# Nanobody variants against ribosomal silencing factor RsfS

Target, RsfS from Bacteroidales: MVVKKIENKLSQIMVEIAIKGMQDKKAKDITTIDLRNVEGSLFDYYVICTGNSPSHVDTISEAVDLEIKKSTGINPKKVEGLQNCQWVLLDYFDVIVHVMLEETRDFYKIEQMWKDAPQKHLENIE

Starting nanobody (VHH): QVQLVESGGGLVQAEGSLRLSCLVSGDLFDRALLGWYRQAPGKQREFVARILTPPLISYADSVRGRFTISKDNSKKTLYLQMGSLQPEDTAVYYCRLTHEDTYWGQGTQVTVSS

The site on RsfS included a loop from Val38 to Phe43, a strand surface bearing Trp87, Leu89 and Ile96, and a largely helical stretch from Asp106 to Trp114. In the starting model, the nanobody's CDR2 covered the loop and strands, while CDR1 and CDR3 lay against the helical stretch. Residues are numbered sequentially along each chain, without an antibody scheme.

All structures and rankings here were computed, and none was measured. Each variant was built on the current lead and compared with it.

## 1. Y59Q

Y59Q, in CDR2, ranked about level with the starting design, which remained the lead. Tyrosine and glutamine alike only grazed the target's Gly40, so little changed at the interface.

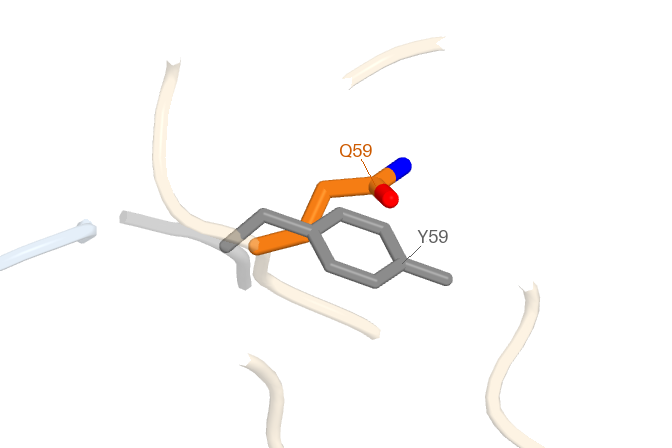
Y59Q, with no target residue near enough to draw; close-ups show the old side chain in gray, the new in orange and target residues in blue. Throughout, dashed lines are the polar contacts of just the one model drawn; only those that persist from model to model count as bonds in the text.

## 2. P54D

P54D, in CDR2, ranked better and became the current lead. The proline had made no lasting contact, whereas the aspartate formed a salt bridge with the target's Lys78. That pairing probably outweighed the nearby negative charge of the target's Glu80. The binder's Pro55 also moved its packing from Glu80 to Leu89.

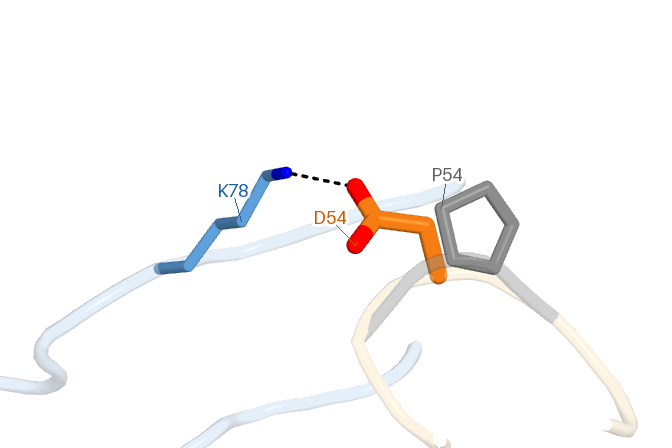
P54D beside the target's Lys78.

## 3. L52R

The CDR2 edit L52R ranked far worse. Leucine had packed against the target's Trp87, Ile110 and Met113, and with arginine no reliable pose emerged. A long, charged side chain was probably a poor fit for this hydrophobic patch.

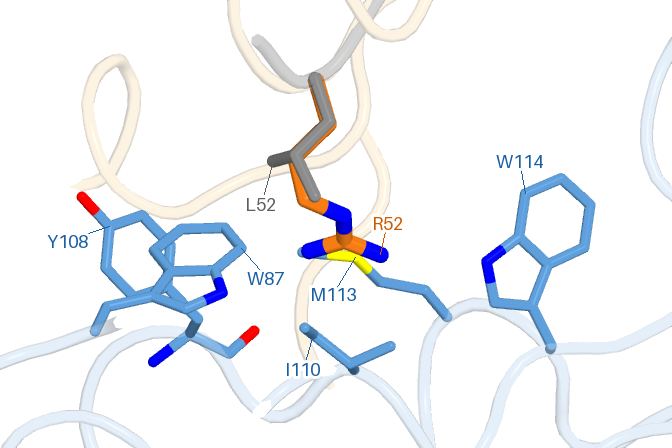
L52R laid onto the earlier pose, with the target's Trp87, Ile110 and Met113.

## 4. H99R

With H99R in CDR3, the design ranked worse. Histidine had hydrogen-bonded to the target's backbone at Phe107 and Tyr108, while arginine reached Asp106 and Phe107. Both packed against the target's Lys109, but arginine brought a positive charge close to it, a possible cost.

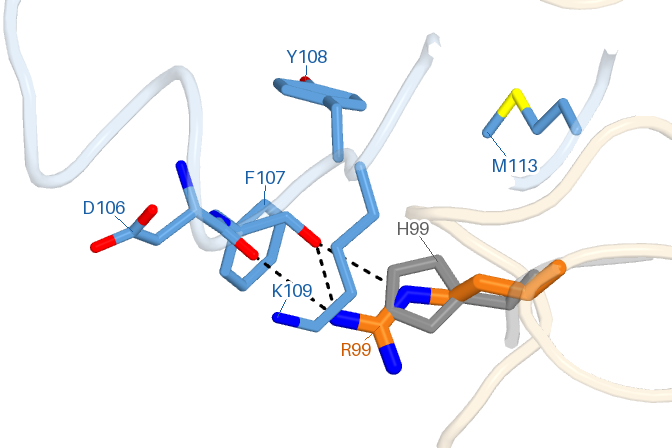
H99R with the target's Asp106 to Lys109.

## 5. A32M and T98A

Together, A32M in CDR1 and T98A in CDR3 ranked far worse. Both original residues had only brushed the target's Met113, yet the variant could not be placed with confidence. Such light contacts do not explain the drop, and neither edit was tested alone.

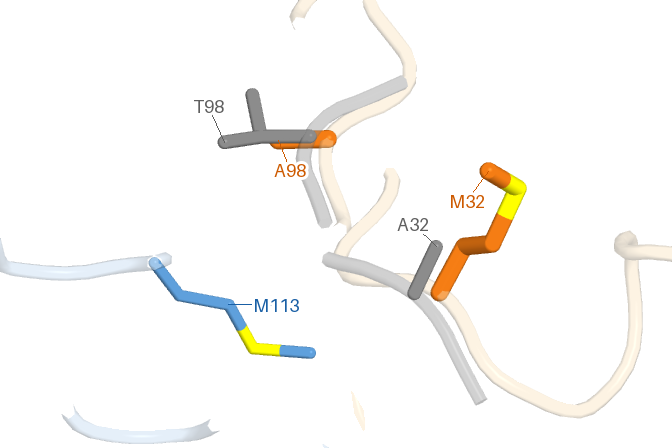
A32M and T98A with the target's Met113.

## 6. R50H

R50H, in CDR2, ranked worse. Histidine kept the packing against the target's Trp114 but lost arginine's hydrogen bond to the Glu39 backbone, probably because it was too short to reach. The binder's Leu56 also traded contact with Tyr46 for Trp87.

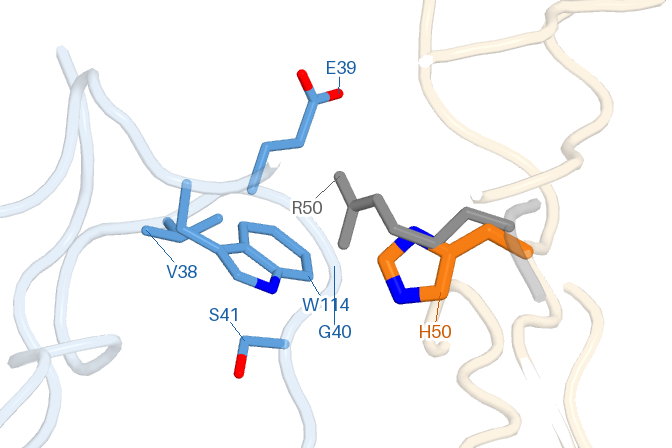
R50H with the target's Glu39 and Trp114.

## 7. R50P

Proline at the same position, R50P, ranked far worse and gave no dependable pose. It could not replace arginine's hydrogen bond to the target's Glu39, offered less surface to Trp114, and may also have distorted the binder's backbone.

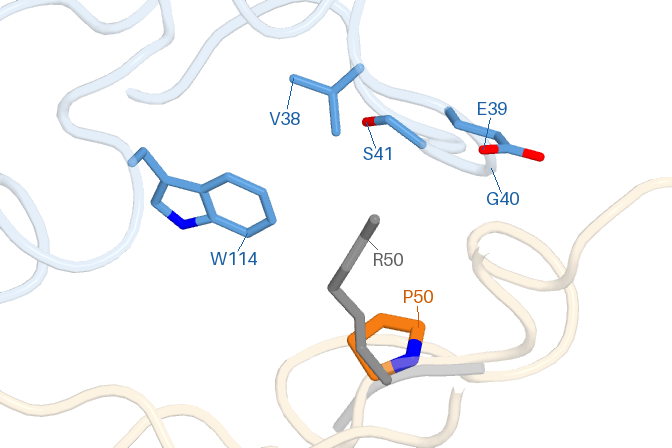
R50P laid onto the earlier pose, with the target's Glu39 and Trp114.

## 8. S58D and T102S

The pair S58D, in CDR2, and T102S, in CDR3, ranked better, and both were carried forward. In the current lead, Ser58 had only skimmed the target's loop. Aspartate packed against Gly40 and Ser41 and hydrogen-bonded to the Leu42 backbone, as suits a carboxylate facing exposed amide groups. The binder's Thr53 lost its packing on Trp87.

Position 102 made no stable target contact with either residue. Asp58 was therefore the likelier contributor, though the variant did not separate the edits.

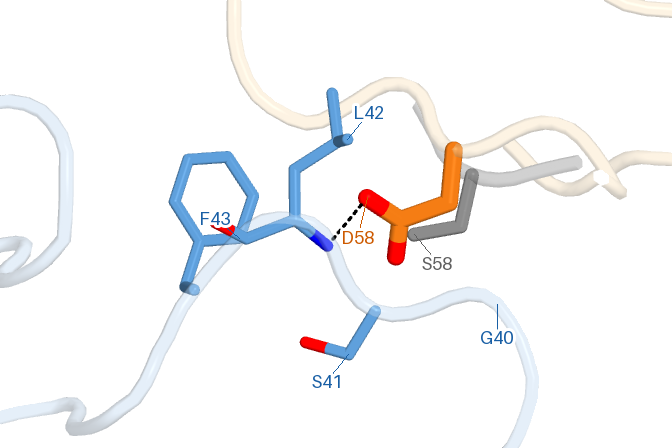
S58D with the target's Gly40, Ser41 and Leu42.

## 9. Y59Q

On the new lead, Y59Q ranked far worse. Tyr59 still had only a glancing contact with the target's Gly40, but this time glutamine left no trustworthy pose. The contacts do not explain the difference from variant 1; perhaps the tyrosine helped support the neighboring Asp58.

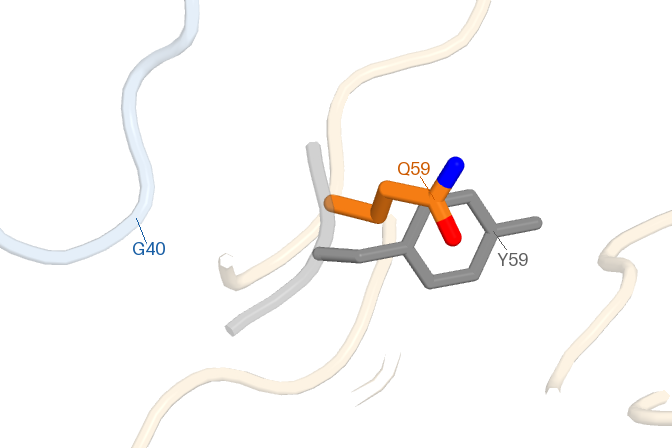
Y59Q near the target's Gly40.

## 10. L52E

L52E ranked worse. Glutamate kept contact with the target's Met113 and hydrogen-bonded to Tyr46, but gave up leucine's packing on Trp87 and Ile110. The binder's Arg64 also lost contact with Leu42. As with arginine, a charged residue seemed a poor exchange for leucine here.

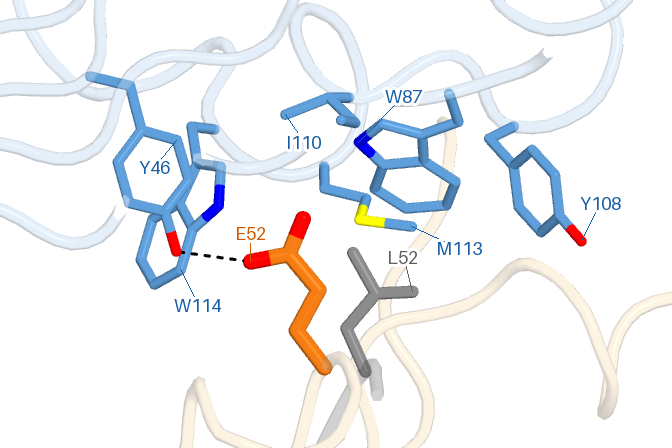
L52E with the target's Tyr46, Trp87, Ile110 and Met113.

## 11. D58R

Reversing a charge with D58R ranked far worse, and the complex could not be modelled confidently. Aspartate had nestled against the target's Gly40 and Ser41. Arginine was probably too bulky there, and its side chain could not accept a hydrogen bond from the Leu42 backbone.

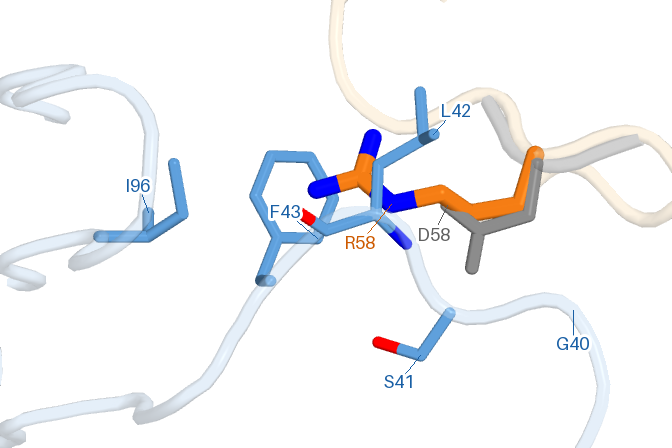
D58R laid onto the earlier pose, with the target's Gly40 to Phe43.

## 12. D30S

D30S, in CDR1, ranked far worse and yielded no reliable pose. Asp30 had only grazed the target's Tyr108, so its interface contacts do not account for the result. It may have helped shape CDR1.

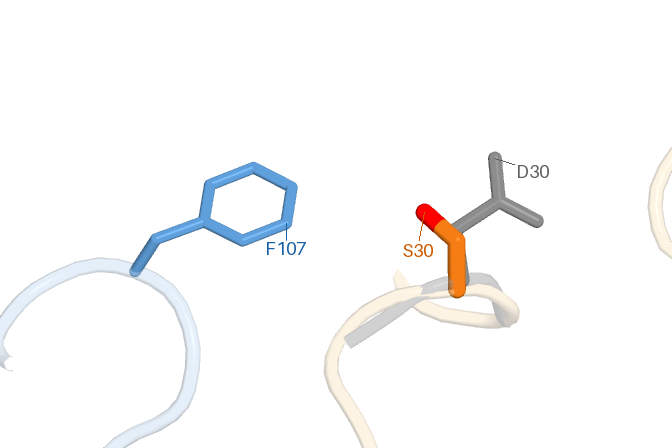
D30S laid onto the earlier pose, near the target's Phe107.

## 13. H99R

Made on the current lead, H99R ranked better and was kept. As in variant 4, arginine shifted the hydrogen bonds from the target's Phe107 and Tyr108 backbone to Asp106 and Phe107, and packed against the like-charged Lys109. This time the binder's Glu100 also gained packing on the target's Gln112.

Arginine's own contacts could not explain the reversal. The lead now carried S58D and T102S, which may have let CDR3 settle differently.

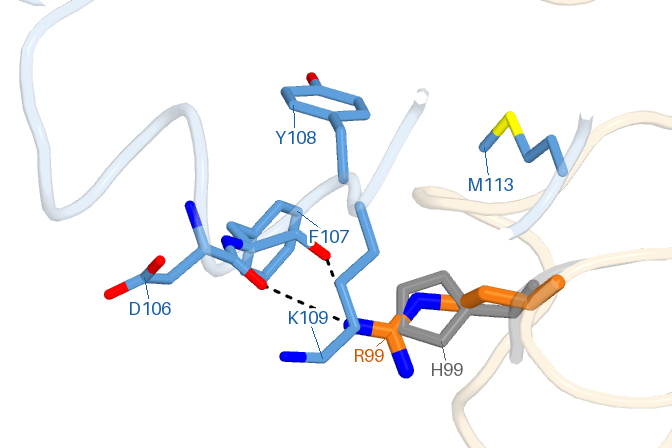
H99R with the target's Asp106, Phe107, Tyr108 and Lys109.

## 14. L52R and T53I

Combining L52R and T53I in CDR2 ranked far worse, with no credible pose. Leu52 had packed on the target's Ile110 and Met113, while Thr53 had hardly reached Trp87. Since L52R alone had a similar effect earlier, the arginine was the likelier cause.

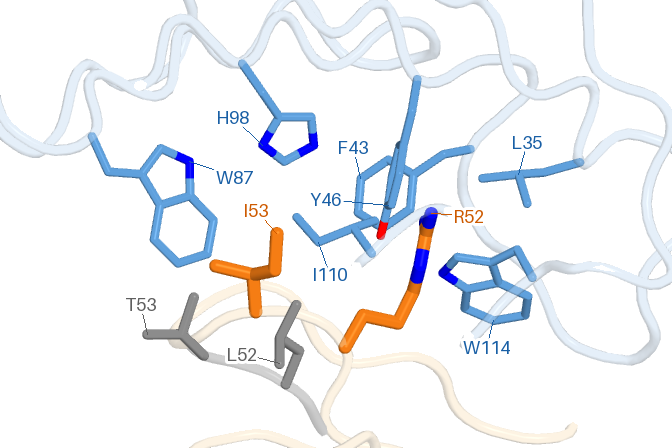
L52R and T53I laid onto the earlier pose, with the target's Trp87, Ile110 and Trp114.

## 15. T53M and D58S

T53M with D58S ranked far worse. Methionine packed on the target's Trp87, which threonine had only brushed. Serine, however, lost aspartate's packing on Gly40 and Ser41 and its hydrogen bond to Leu42, and the binder's Leu52 lost contact with Ile110. The result fit an important role for Asp58, although the methionine may have shared responsibility.

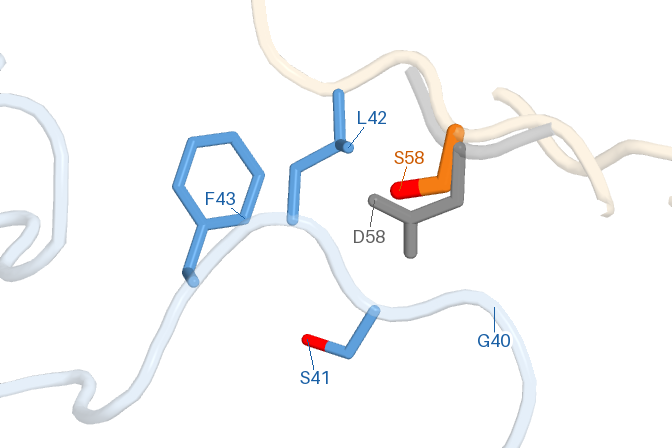
D58S with the target's Gly40 to Phe43.

## 16. L52R

L52R, made alone on the current lead, again ranked far worse. Leucine's packing on the target's Ile110 and Met113 gave way to an uncertain pose, suggesting that the intervening edits had not made this patch more tolerant of arginine.

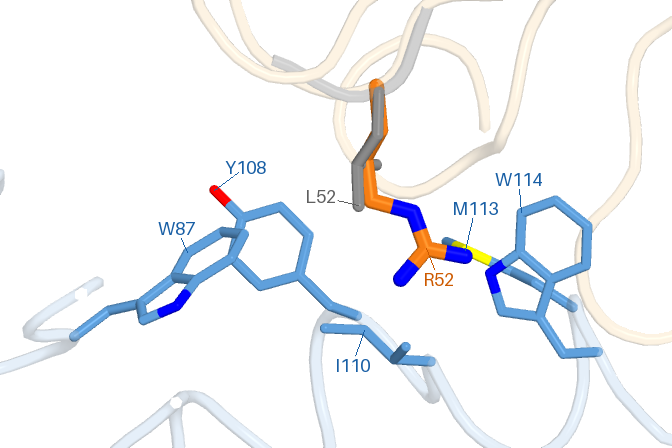
L52R laid onto the earlier pose, with the target's Ile110, Met113 and Trp114.

## The final design

The best design was variant 13, carrying P54D, S58D, H99R and T102S. It ranked far better than the start, and its predicted interface was moderately confident.

Final sequence: QVQLVESGGGLVQAEGSLRLSCLVSGDLFDRALLGWYRQAPGKQREFVARILTDPLIDYADSVRGRFTISKDNSKKTLYLQMGSLQPEDTAVYYCRLTREDSYWGQGTQVTVSS

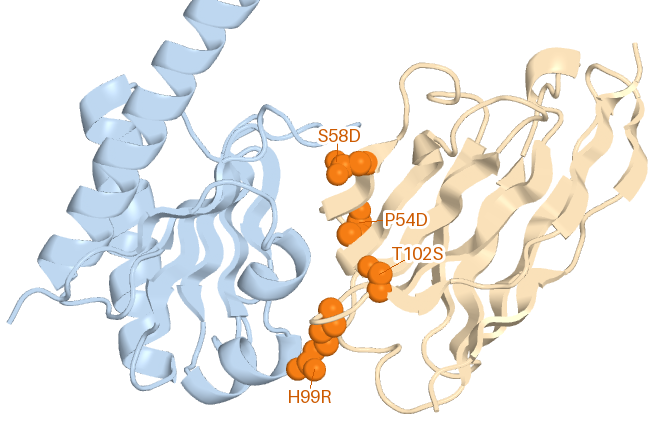
The final complex, with the target in pale blue, the binder in pale orange and side chains that differ from the start as orange spheres.

## What RsfS wants from a binder

The predictions favored a hydrophobic center with well-placed polar contacts around it. At the center, the binder's Leu52 met the target's Ile110 and Met113, and both charged replacements ranked worse. Beside it, the binder's Leu56 packed on Phe43, Tyr46, Leu89 and Ile96, and its Leu33 on Met113 and Trp114. Its Arg31 lay against Phe107 and Tyr108, and its Phe47 against Glu39 and Gly40. Those four positions were never varied.

Around the center, the models favored a long hydrogen-bond donor, arginine, at binder position 50 to reach the target's Glu39 backbone. They also favored aspartate at 54 to pair with Lys78, and aspartate at 58 to meet the Leu42 backbone. Arginine at 99, bonding to the Asp106 and Phe107 backbone, helped only once S58D and T102S were present.

The predictions argued against charge at binder position 52, histidine or proline at 50, and arginine at 58. They also counselled caution with residues that hardly touch the target: D30S, the A32M and T98A pair, and Y59Q on the later lead all ranked far worse.